Side-chain swaps in a minibinder against a bacterial corrinoid adenosyltransferase

This site on bacterial corrinoid adenosyltransferase posed a mixed chemical problem. Its helices placed acidic and basic side chains close together, while neighbouring loops exposed both backbone groups and nonpolar side chains. A binder had to cover this surface while compensating for the water it displaced from polar groups. Every statement about binding here rests on computed structures and outcomes, with no experimental measurement behind it.

Target sequence: MKIYTKTGDKGQSGLFSGERLPKSSSYFEAYGSVDELNAFLGWAASICSSDELRNLLQQIQNCLHLLSADLATPLDSSKKIERLESAEVVILEKGIDQLEEELQPLKNFILAGGTELASRLHICRCVARRAEREVCRHSQAEEVNPVVIQYLNRLSDLLFVMARVANRRGGVEDVLWKS

Starting binder sequence: SDETYRELLEILERLRDEVERRLEANPDDLDAQRLLELVEEIIDLVEGGRDVDWPRKQANRMAYKGQNPMDDPKIAELALQAMQKMVELVEENQ

Folding the sequences together gives this model.
Amino acid sequence: MKIYTKTGDKGQSGLFSGERLPKSSSYFEAYGSVDELNAFLGWAASICSSDELRNLLQQIQNCLHLLSADLATPLDSSKKIERLESAEVVILEKGIDQLEEELQPLKNFILAGGTELASRLHICRCVARRAEREVCRHSQAEEVNPVVIQYLNRLSDLLFVMARVANRRGGVEDVLWKS
Amino acid sequence: SDETYRELLEILERLRDEVERRLEANPDDLDAQRLLELVEEIIDLVEGGRDVDWPRKQANRMAYKGQNPMDDPKIAELALQAMQKMVELVEENQ
């Protein structure tokens, strides 16, 4: 069984709907950024000893597959697919609210880092921000389900909160940013 | 106290002005867009004045989103001042 196709070699890839994007299209950068984000979430989950946090990360990874299929299928396509819905954003918001109950209010900026888990989550946060920027850029060329962008935006907020919680539960203070 | 709310609102209005200036120069600045959304949400909370739990959450959100436009020291200073006023509100309610 071959694990490659030759159509990808020309800088074009097949879409979920069977459509093809031009070489150098913004779609490829957006899709690739989401794929990269998903991999980094798995990297963070691999060392996460908390069932709660690990399960949440893996739930997000599953949701990112739905998000990727949504992104790959133009809104005006005749192909019926499951679209990412606002309920998934609400799940992230509830996660933020619950985790924030463990945190003291910040009166200073912080450095990204701390425990190994927190450091990985901060990388995931930055990658989520880049994925959001790439999807926003793509949306200038092609209509995108706005929930996709909302999800990536809220996900970076959740990852910031998760990194702080990882430090707190690990007995490590967030390091203050000294200007 | 009413003075702390007034001072926070003044800081937030100045912060909004600076973020809007940054967006005029680059409307596609996603970090500035996110910070403007947060600032406007907090202004609405200050003017609505009823939910006693919001200052703690918004101080934490400002710490994240106010740091993102890092290359503008005036924005960073105003965001820091807003965080500190929101923590002051938290302490006053204890």
């Amino acid at each position: 069984m071959k694990i490659y196709t030759k159509t990808g070699d020309k800088g074009q890839s097949g879409l979920f709907s069977g459509e093809r994007l031009p070489k150098s299209s913004s779609y490829f950068e957006a899709y690739g950024s989401v794929d990269e984000l998903n991999a980094f979430l798995g990297w963070a989950a691999s060392i996460c000893s908390s069932d709660e946090l690990r399960n949440l990360l893996q739930q997000i990874q599953n949701c990112l597959h739905l998000l990727s299929a949504d992104l790959a299928t133009p809104l005006d396509s005749s192909k019926k697919i499951e679209r990412l819905e606002s309920a998934e954003v609400v799940i992230l918001e509830k996660g933020i609210d619950q985790l924030e109950e463990e945190l003291q209010p910040l009166k200073n900026f912080i450095l990204a880092g701390g425990t190994e888990l927190a450091s990985r989550l901060h990388i995931c946060r930055c990658v989520a921000r880049r994925a959001e920027r790439e999807v926003c850029r793509h949306s200038q060329a092609e209509e995108v389900n706005p929930v996709v962008i909302q999800y990536l935006n809220r996900l970076s907020d959740l990852l910031f909160v998760m990194a702080r919680v990882a430090n707190r539960r690990g007995g490590v203070e967030d390091v203050l940013w000294k200007s | 106290s009413d003075e702390t709310y007034r001072e926070l609102l003044e800081i937030l209005e100045r912060l909004r002005d600076e973020v809007e200036r940054r967006l005029e120069a680059n409307p596609d600045d996603l970090d500035a867009q996110r910070l403007l959304e947060l600032v406007e949400e907090i202004i609405d909370l200050v003017e609505g004045g009823r939910d006693v739990d919001w200052p703690r959450k918004q101080a934490n959100r400002m710490a994240y989103k106010g740091q993102n436009p890092m290359d503008d020291p005036k924005i960073a200073e105003l965001a820091l001042q807003a965080m500190q006023k929101m923590v002051e509100l938290v302490e006053e309610n204890q």

The binder was 94 residues long, and of the residues named below, those numbered up to 94 are the binder's and all higher ones are the target's. A script applied each trial's swaps to the parent sequence, meaning the best design up to that point.

1. Binder Gln84, which lay in helix 4 against target Lys107, was swapped to Phe. The change was predicted to be neutral and was not kept. The ring also rested on Lys107, suggesting that it merely replaced an existing contact.

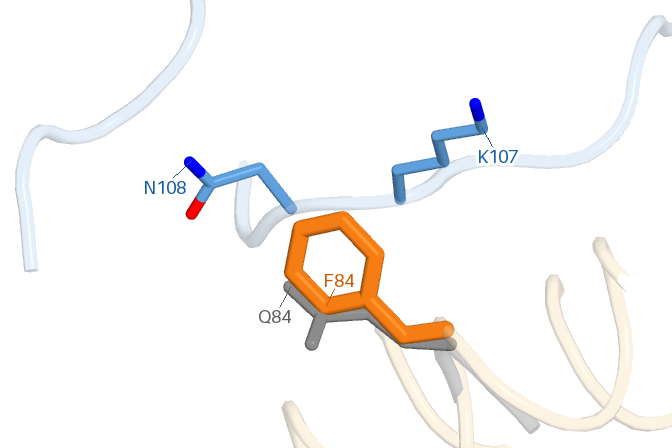
Gln84 to Phe beside target Lys107 and Asn108, with the old side chain gray, the new one orange and target residues blue. Throughout, dashed lines are the polar contacts of just the one model drawn; the description keeps to bonds found in a majority of the models.

2. Arg34 to Tyr replaced a helix 2 residue that formed a salt bridge with target Glu132 and touched Asn153. Predicted binding was essentially unchanged, and the parent sequence stood. Tyr34 touched both residues and hydrogen-bonded to Glu132, so a positive charge appeared dispensable here.

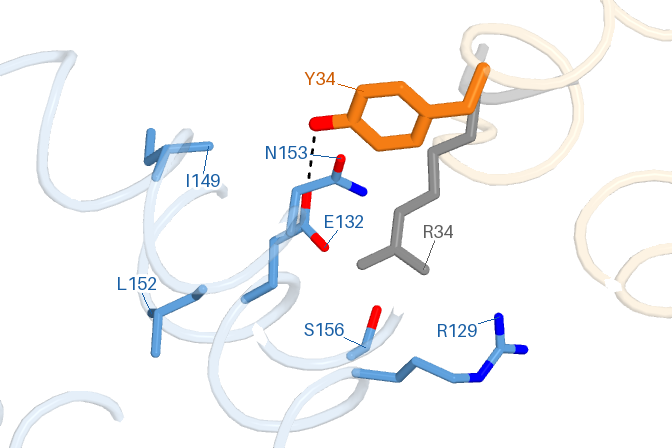
Arg34 to Tyr, with target Arg129, Glu132 and Asn153.

3. This trial combined Arg34 to Glu, Glu37 to Pro, Arg56 to Pro and Met83 to Ala. Arg34 had paired with target Glu132, Arg56 had engaged Pro105 and the Leu103 backbone, and Met83 had covered Leu106 through Phe109; Glu37 had no lasting contact. The set was predicted to impair binding and was dropped. Glu34 paired with Arg129 but sat near the like-charged Glu132, while Pro56 and Ala83 only grazed the loop. Repulsion, lost packing and prolines within helices could each have contributed.

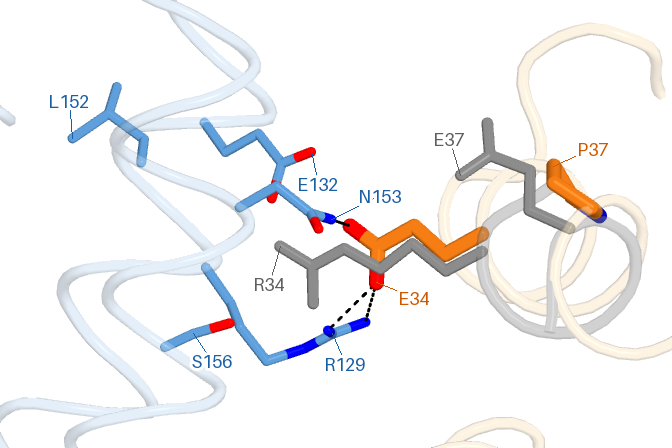
Arg34 to Glu and Glu37 to Pro, with target Arg129, Glu132 and Asn153.

4. Tyr64 to Arg altered a helix 3 residue that lay against target Arg125, Asp157 and Phe160 and hydrogen-bonded to Ser156. The swap was predicted to improve binding and entered the parent sequence. Arg64 formed salt bridges with Glu100 and Asp157 while still touching Phe160, and binder Asn60 exchanged its earlier partners for Glu100. A long, positive side chain probably suited this spot by reaching both acids while preserving nonpolar contact.

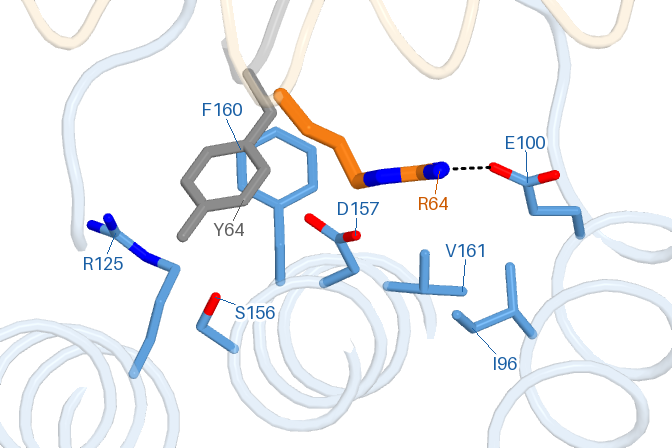
Tyr64 to Arg, with target Glu100, Arg125, Asp157 and Phe160.

5. Tyr5 to Asp and Glu13 to Arg, at helix 1 positions without stable target contacts, accompanied Arg34 to His and Ala79 to Ile. Arg34 had paired with target Glu132, and Ala79 had brushed Phe109. The combination was predicted to be neutral and was set aside. His34 hydrogen-bonded to Glu132 and Ile79 settled against Phe109, but Arg64 lost its bridge to Asp157, so gains and losses may have cancelled.

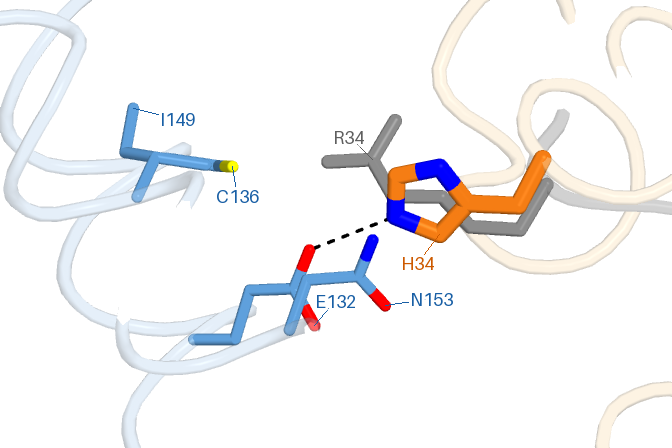
Arg34 to His, with target Glu132, Cys136 and Asn153.

6. The swaps were Lys57 to Arg, Lys65 to Leu, Asn68 to Ser and Leu80 to Ile. Lys57 had grazed target Asp97, Lys65 had bonded to Asn153 and Asp157, Asn68 had touched Arg129, and Leu80 had covered Asn108 and Phe109. Predicted to be strongly deleterious, the set was discarded. Arg57 still only grazed Asp97, Ile80 met Phe109 and Trp177, and Leu65 and Ser68 scarcely reached Arg129. Losing the hydrogen bond and salt bridge of Lys65 was a plausible cause, though not isolated.

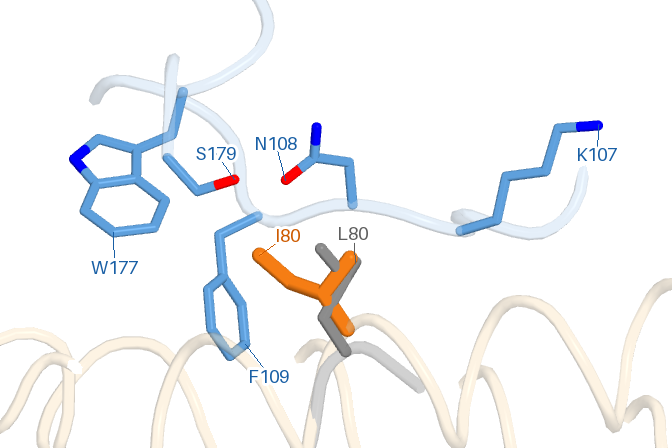
Leu80 to Ile, with target Asn108, Phe109 and Trp177.

7. Asn60 to Arg, Arg64 to Leu, Gln67 to Leu and Gln84 to Tyr came together. Asn60 had bonded to target Glu100, Arg64 to Glu100 and Asp157, Gln67 to the Ile110 backbone and Gln84 to the Lys107 backbone. The swaps were predicted to impair binding severely and were not retained. The binder shifted on the target, and although Arg60 took over both salt bridges, both backbone hydrogen bonds disappeared. Pairing with the acids was apparently insufficient by itself.

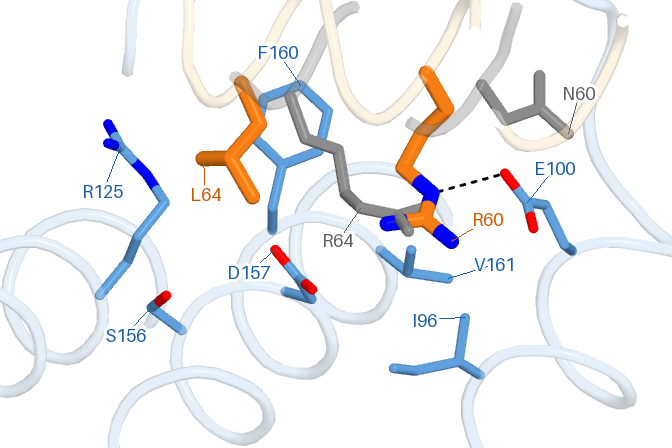
Arg64 to Leu and Asn60 to Arg, with target Glu100, Asp157 and Phe160.

8. Arg34 to His, Asp53 to Gly, Asn60 to His and Pro69 to Gln were applied together. Arg34 had paired with target Glu132 and Asn60 had hydrogen-bonded to Glu100; Asp53, in a loop, and Pro69, in helix 3, lacked lasting contacts. The set was predicted to be beneficial, and all four swaps were carried forward. His60 lay across Glu100, Leu103 and Pro105, His34 bonded to Glu132 and touched Asn153, and Asn68 gained a hydrogen bond to Arg129. Broader packing by the histidine rings may have helped, but backbone effects from Gly53 or Gln69 could not be excluded.

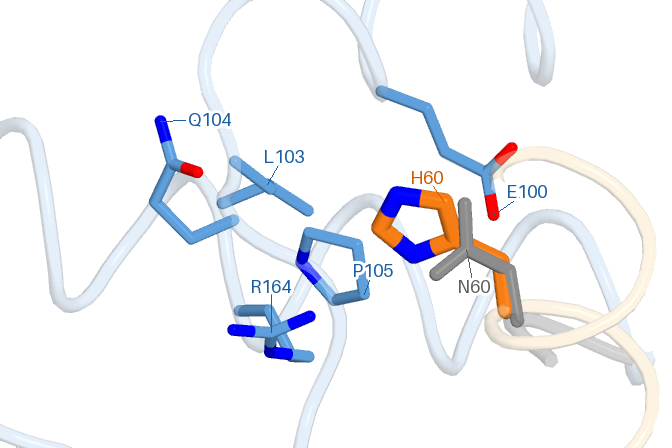
Asn60 to His, with target Glu100, Leu103 and Pro105.

9. This trial made His60 to Gln, Asn68 to Gln, Met83 to Tyr and Glu91 to Leu. His60 had spanned target Glu100, Leu103 and Pro105, Asn68 had bonded to Arg129, Met83 had covered Leu106 through Phe109, and Glu91 had paired with Lys107. Predicted binding fell sharply, leaving the parent sequence in place. Gln60 retained only Glu100, Tyr83 only Leu106, and the bonds from positions 68 and 91 vanished. Thinner coverage of the target loop probably contributed.

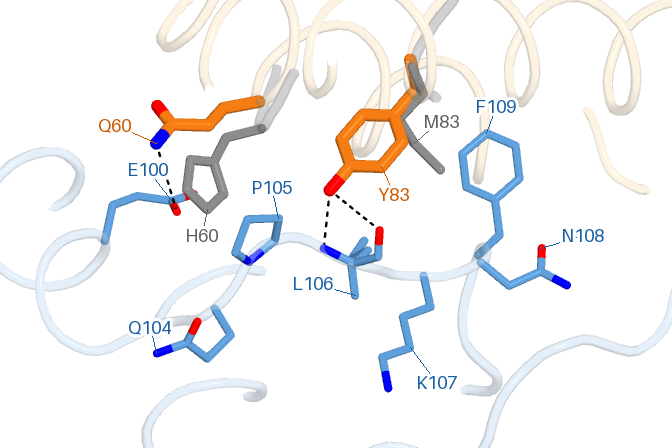
Met83 to Tyr and His60 to Gln, with target Glu100 and Gln104 through Phe109.

10. Glu91 to Asp shortened the helix 4 acid that paired with target Lys107. The swap was predicted to be neutral and was not adopted. Asp91 made no persistent contact, implying that this salt bridge added little.

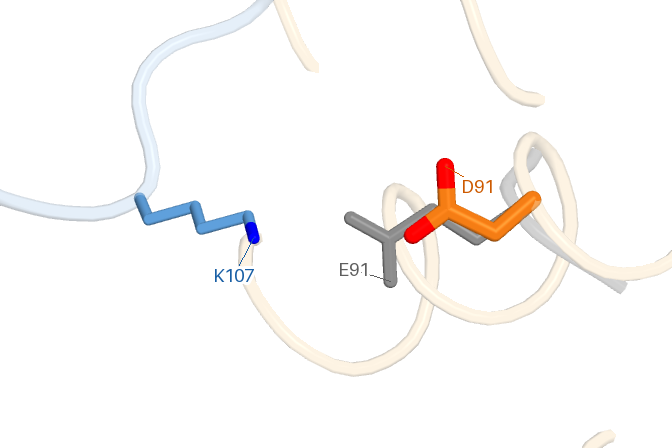
Glu91 to Asp, with target Lys107.

11. Leu30 to Glu, His60 to Thr, Gln67 to Phe and Val87 to Leu were combined. Leu30 had rested on target Glu132, Arg133 and Cys136, His60 on Glu100, Leu103 and Pro105, and Val87 on Lys107, while Gln67 had bonded to the Ile110 backbone. The variant was predicted to be deleterious and was dropped. Phe67 reached Arg125 and Phe160 but lacked the backbone bond, Glu30 approached the like-charged Glu132, and Thr60 made only glancing contact. These costs seemingly outweighed the new packing, including that of Leu87 on Pro105.

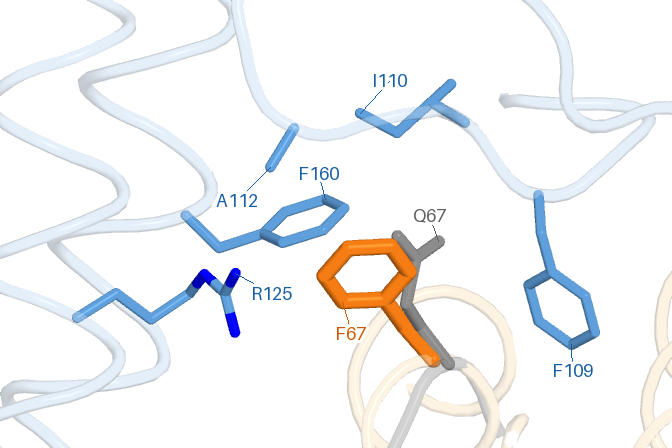
Gln67 to Phe, with target Ile110, Arg125 and Phe160.

12. Leu80 to Arg put a charge where helix 4 met target Asn108 and Phe109. No appreciable change in binding was predicted, and Leu80 stayed. Arg80 retained only Asn108, suggesting that contact with Phe109 from this position was not essential.

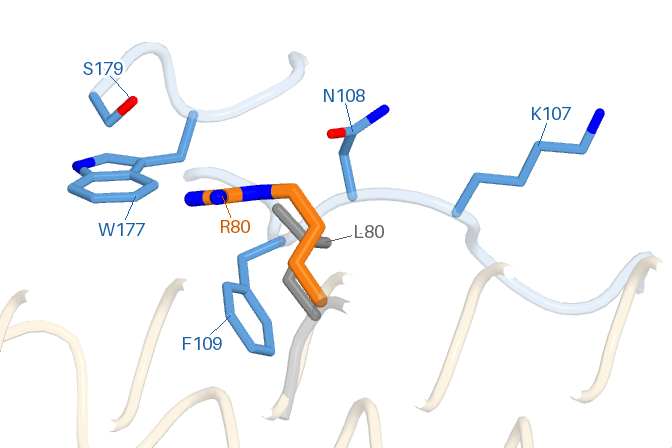
Leu80 to Arg, with target Asn108, Phe109 and Trp177.

13. Lys57 to Leu, Arg64 to Asn and Lys65 to Asn accompanied Val87 to Leu. The basic residues had paired with target Asp97, Glu100 and Asp157, and Val87 had touched Lys107. The set was predicted to impair binding greatly and was rejected. Leu57 met Ile96, Leu87 added Pro105, Asn64 hydrogen-bonded to Arg125, Ser156 and Asp157, and Asn65 to Arg129. Neutral hydrogen bonds were probably poor substitutes for the lost charge pairs, even with Arg56 newly bridging to Glu100.

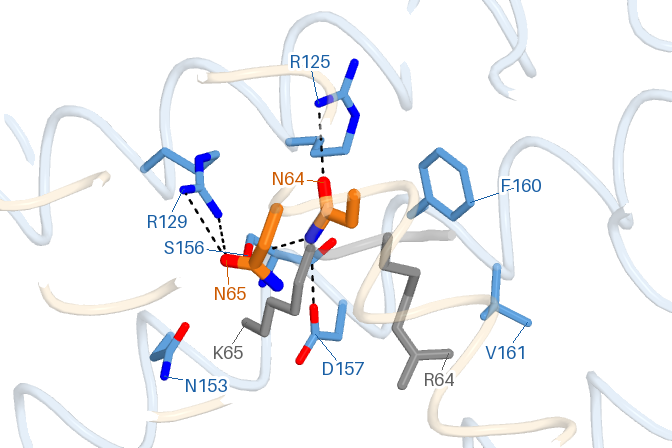
Arg64 to Asn and Lys65 to Asn, with target Arg125, Arg129, Ser156 and Asp157.

14. The swaps were Arg56 to Tyr, Gly66 to Leu, Asn68 to Asp and Met70 to Leu. Arg56 had bonded to the target backbone at Glu100 and Leu103, Gly66 had brushed Phe109, Asn68 had bonded to Arg129, and loop residue Met70 had touched Phe109 and Trp177. A strongly deleterious effect was predicted, so none was kept. Tyr56 preserved the backbone bonds, Leu66 met Phe109, and Asp68 paired with Arg125 and Arg129, whereas Leu70 lost Trp177 and Gln67 lost Phe109. These contacts did not readily explain so large a decline.

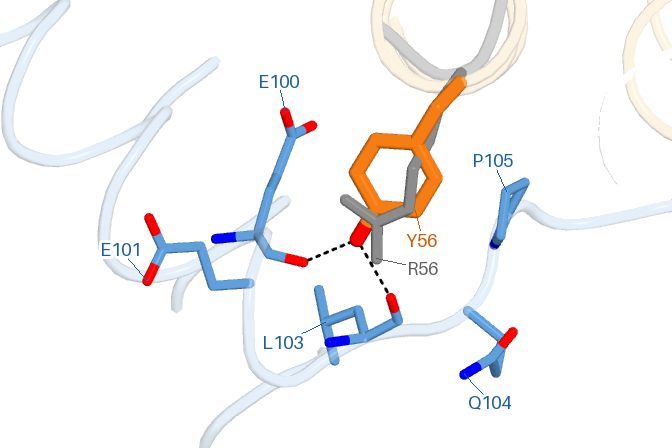
Arg56 to Tyr, with target Glu100, Leu103 and Pro105.

15. Arg56 to Lys, His60 to Phe, Ala63 to Gly and Lys65 to Leu all lay in helix 3. Arg56 and His60 had engaged target Glu100, Leu103 and Pro105, Ala63 had touched Leu106, and Lys65 had bonded to Asn153 and Asp157. The set was predicted to impair binding and was not kept. Phe60 extended its packing to Gln104, but Lys56 lost the backbone bonds, Gly63 left Leu106, and Leu65 made neither polar bond. Those losses, perhaps with glycine loosening the helix, likely dominated.

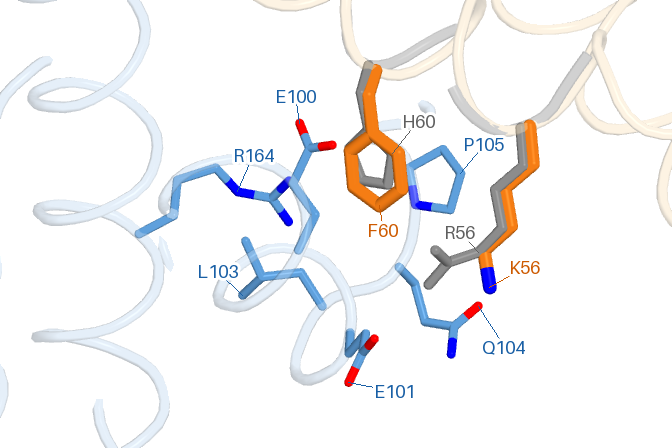
His60 to Phe and Arg56 to Lys, with target Glu100, Leu103, Gln104 and Pro105.

The best design came from trial 8 and carried Arg34 to His, Asp53 to Gly, Asn60 to His, Tyr64 to Arg and Pro69 to Gln. It was predicted to bind far better than the starting design, through a confidently modelled interface.

Final binder sequence: SDETYRELLEILERLRDEVERRLEANPDDLDAQHLLELVEEIIDLVEGGRDVGWPRKQAHRMARKGQNQMDDPKIAELALQAMQKMVELVEENQ

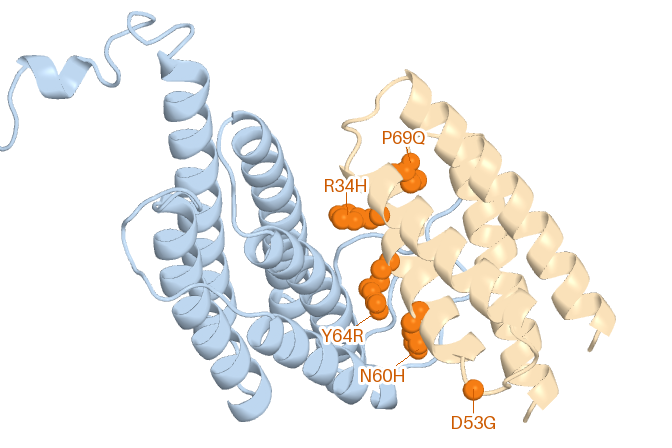
The final complex, with the target pale blue, the binder pale orange and side chains that differ from the start as orange spheres.

Overall, the predictions favored a basic face on binder helix 3 opposite target Asp97, Glu100 and Asp157. Arg64 had the clearest support, from a single swap, while Lys65 was implicated only through combined swaps. Similarly indirect evidence favored a ring at position 60 against target Leu103 and Pro105, side chains at 56 and 67 that hydrogen-bonded to target backbone, and Asn68 beside Arg129. Nonpolar packing came from binder Met83 along Leu106 through Phe109, Met70 against Trp177 and Leu30 against Cys136. Position 34 accepted Arg, Tyr or His as a partner for Glu132, and positions 80, 84 and 91 tolerated the single swaps tried. The predictions disfavored combinations that stripped positive charge from helix 3, placed acids beside target Glu132, introduced helical prolines or gave up hydrogen bonds to the target's loop backbone.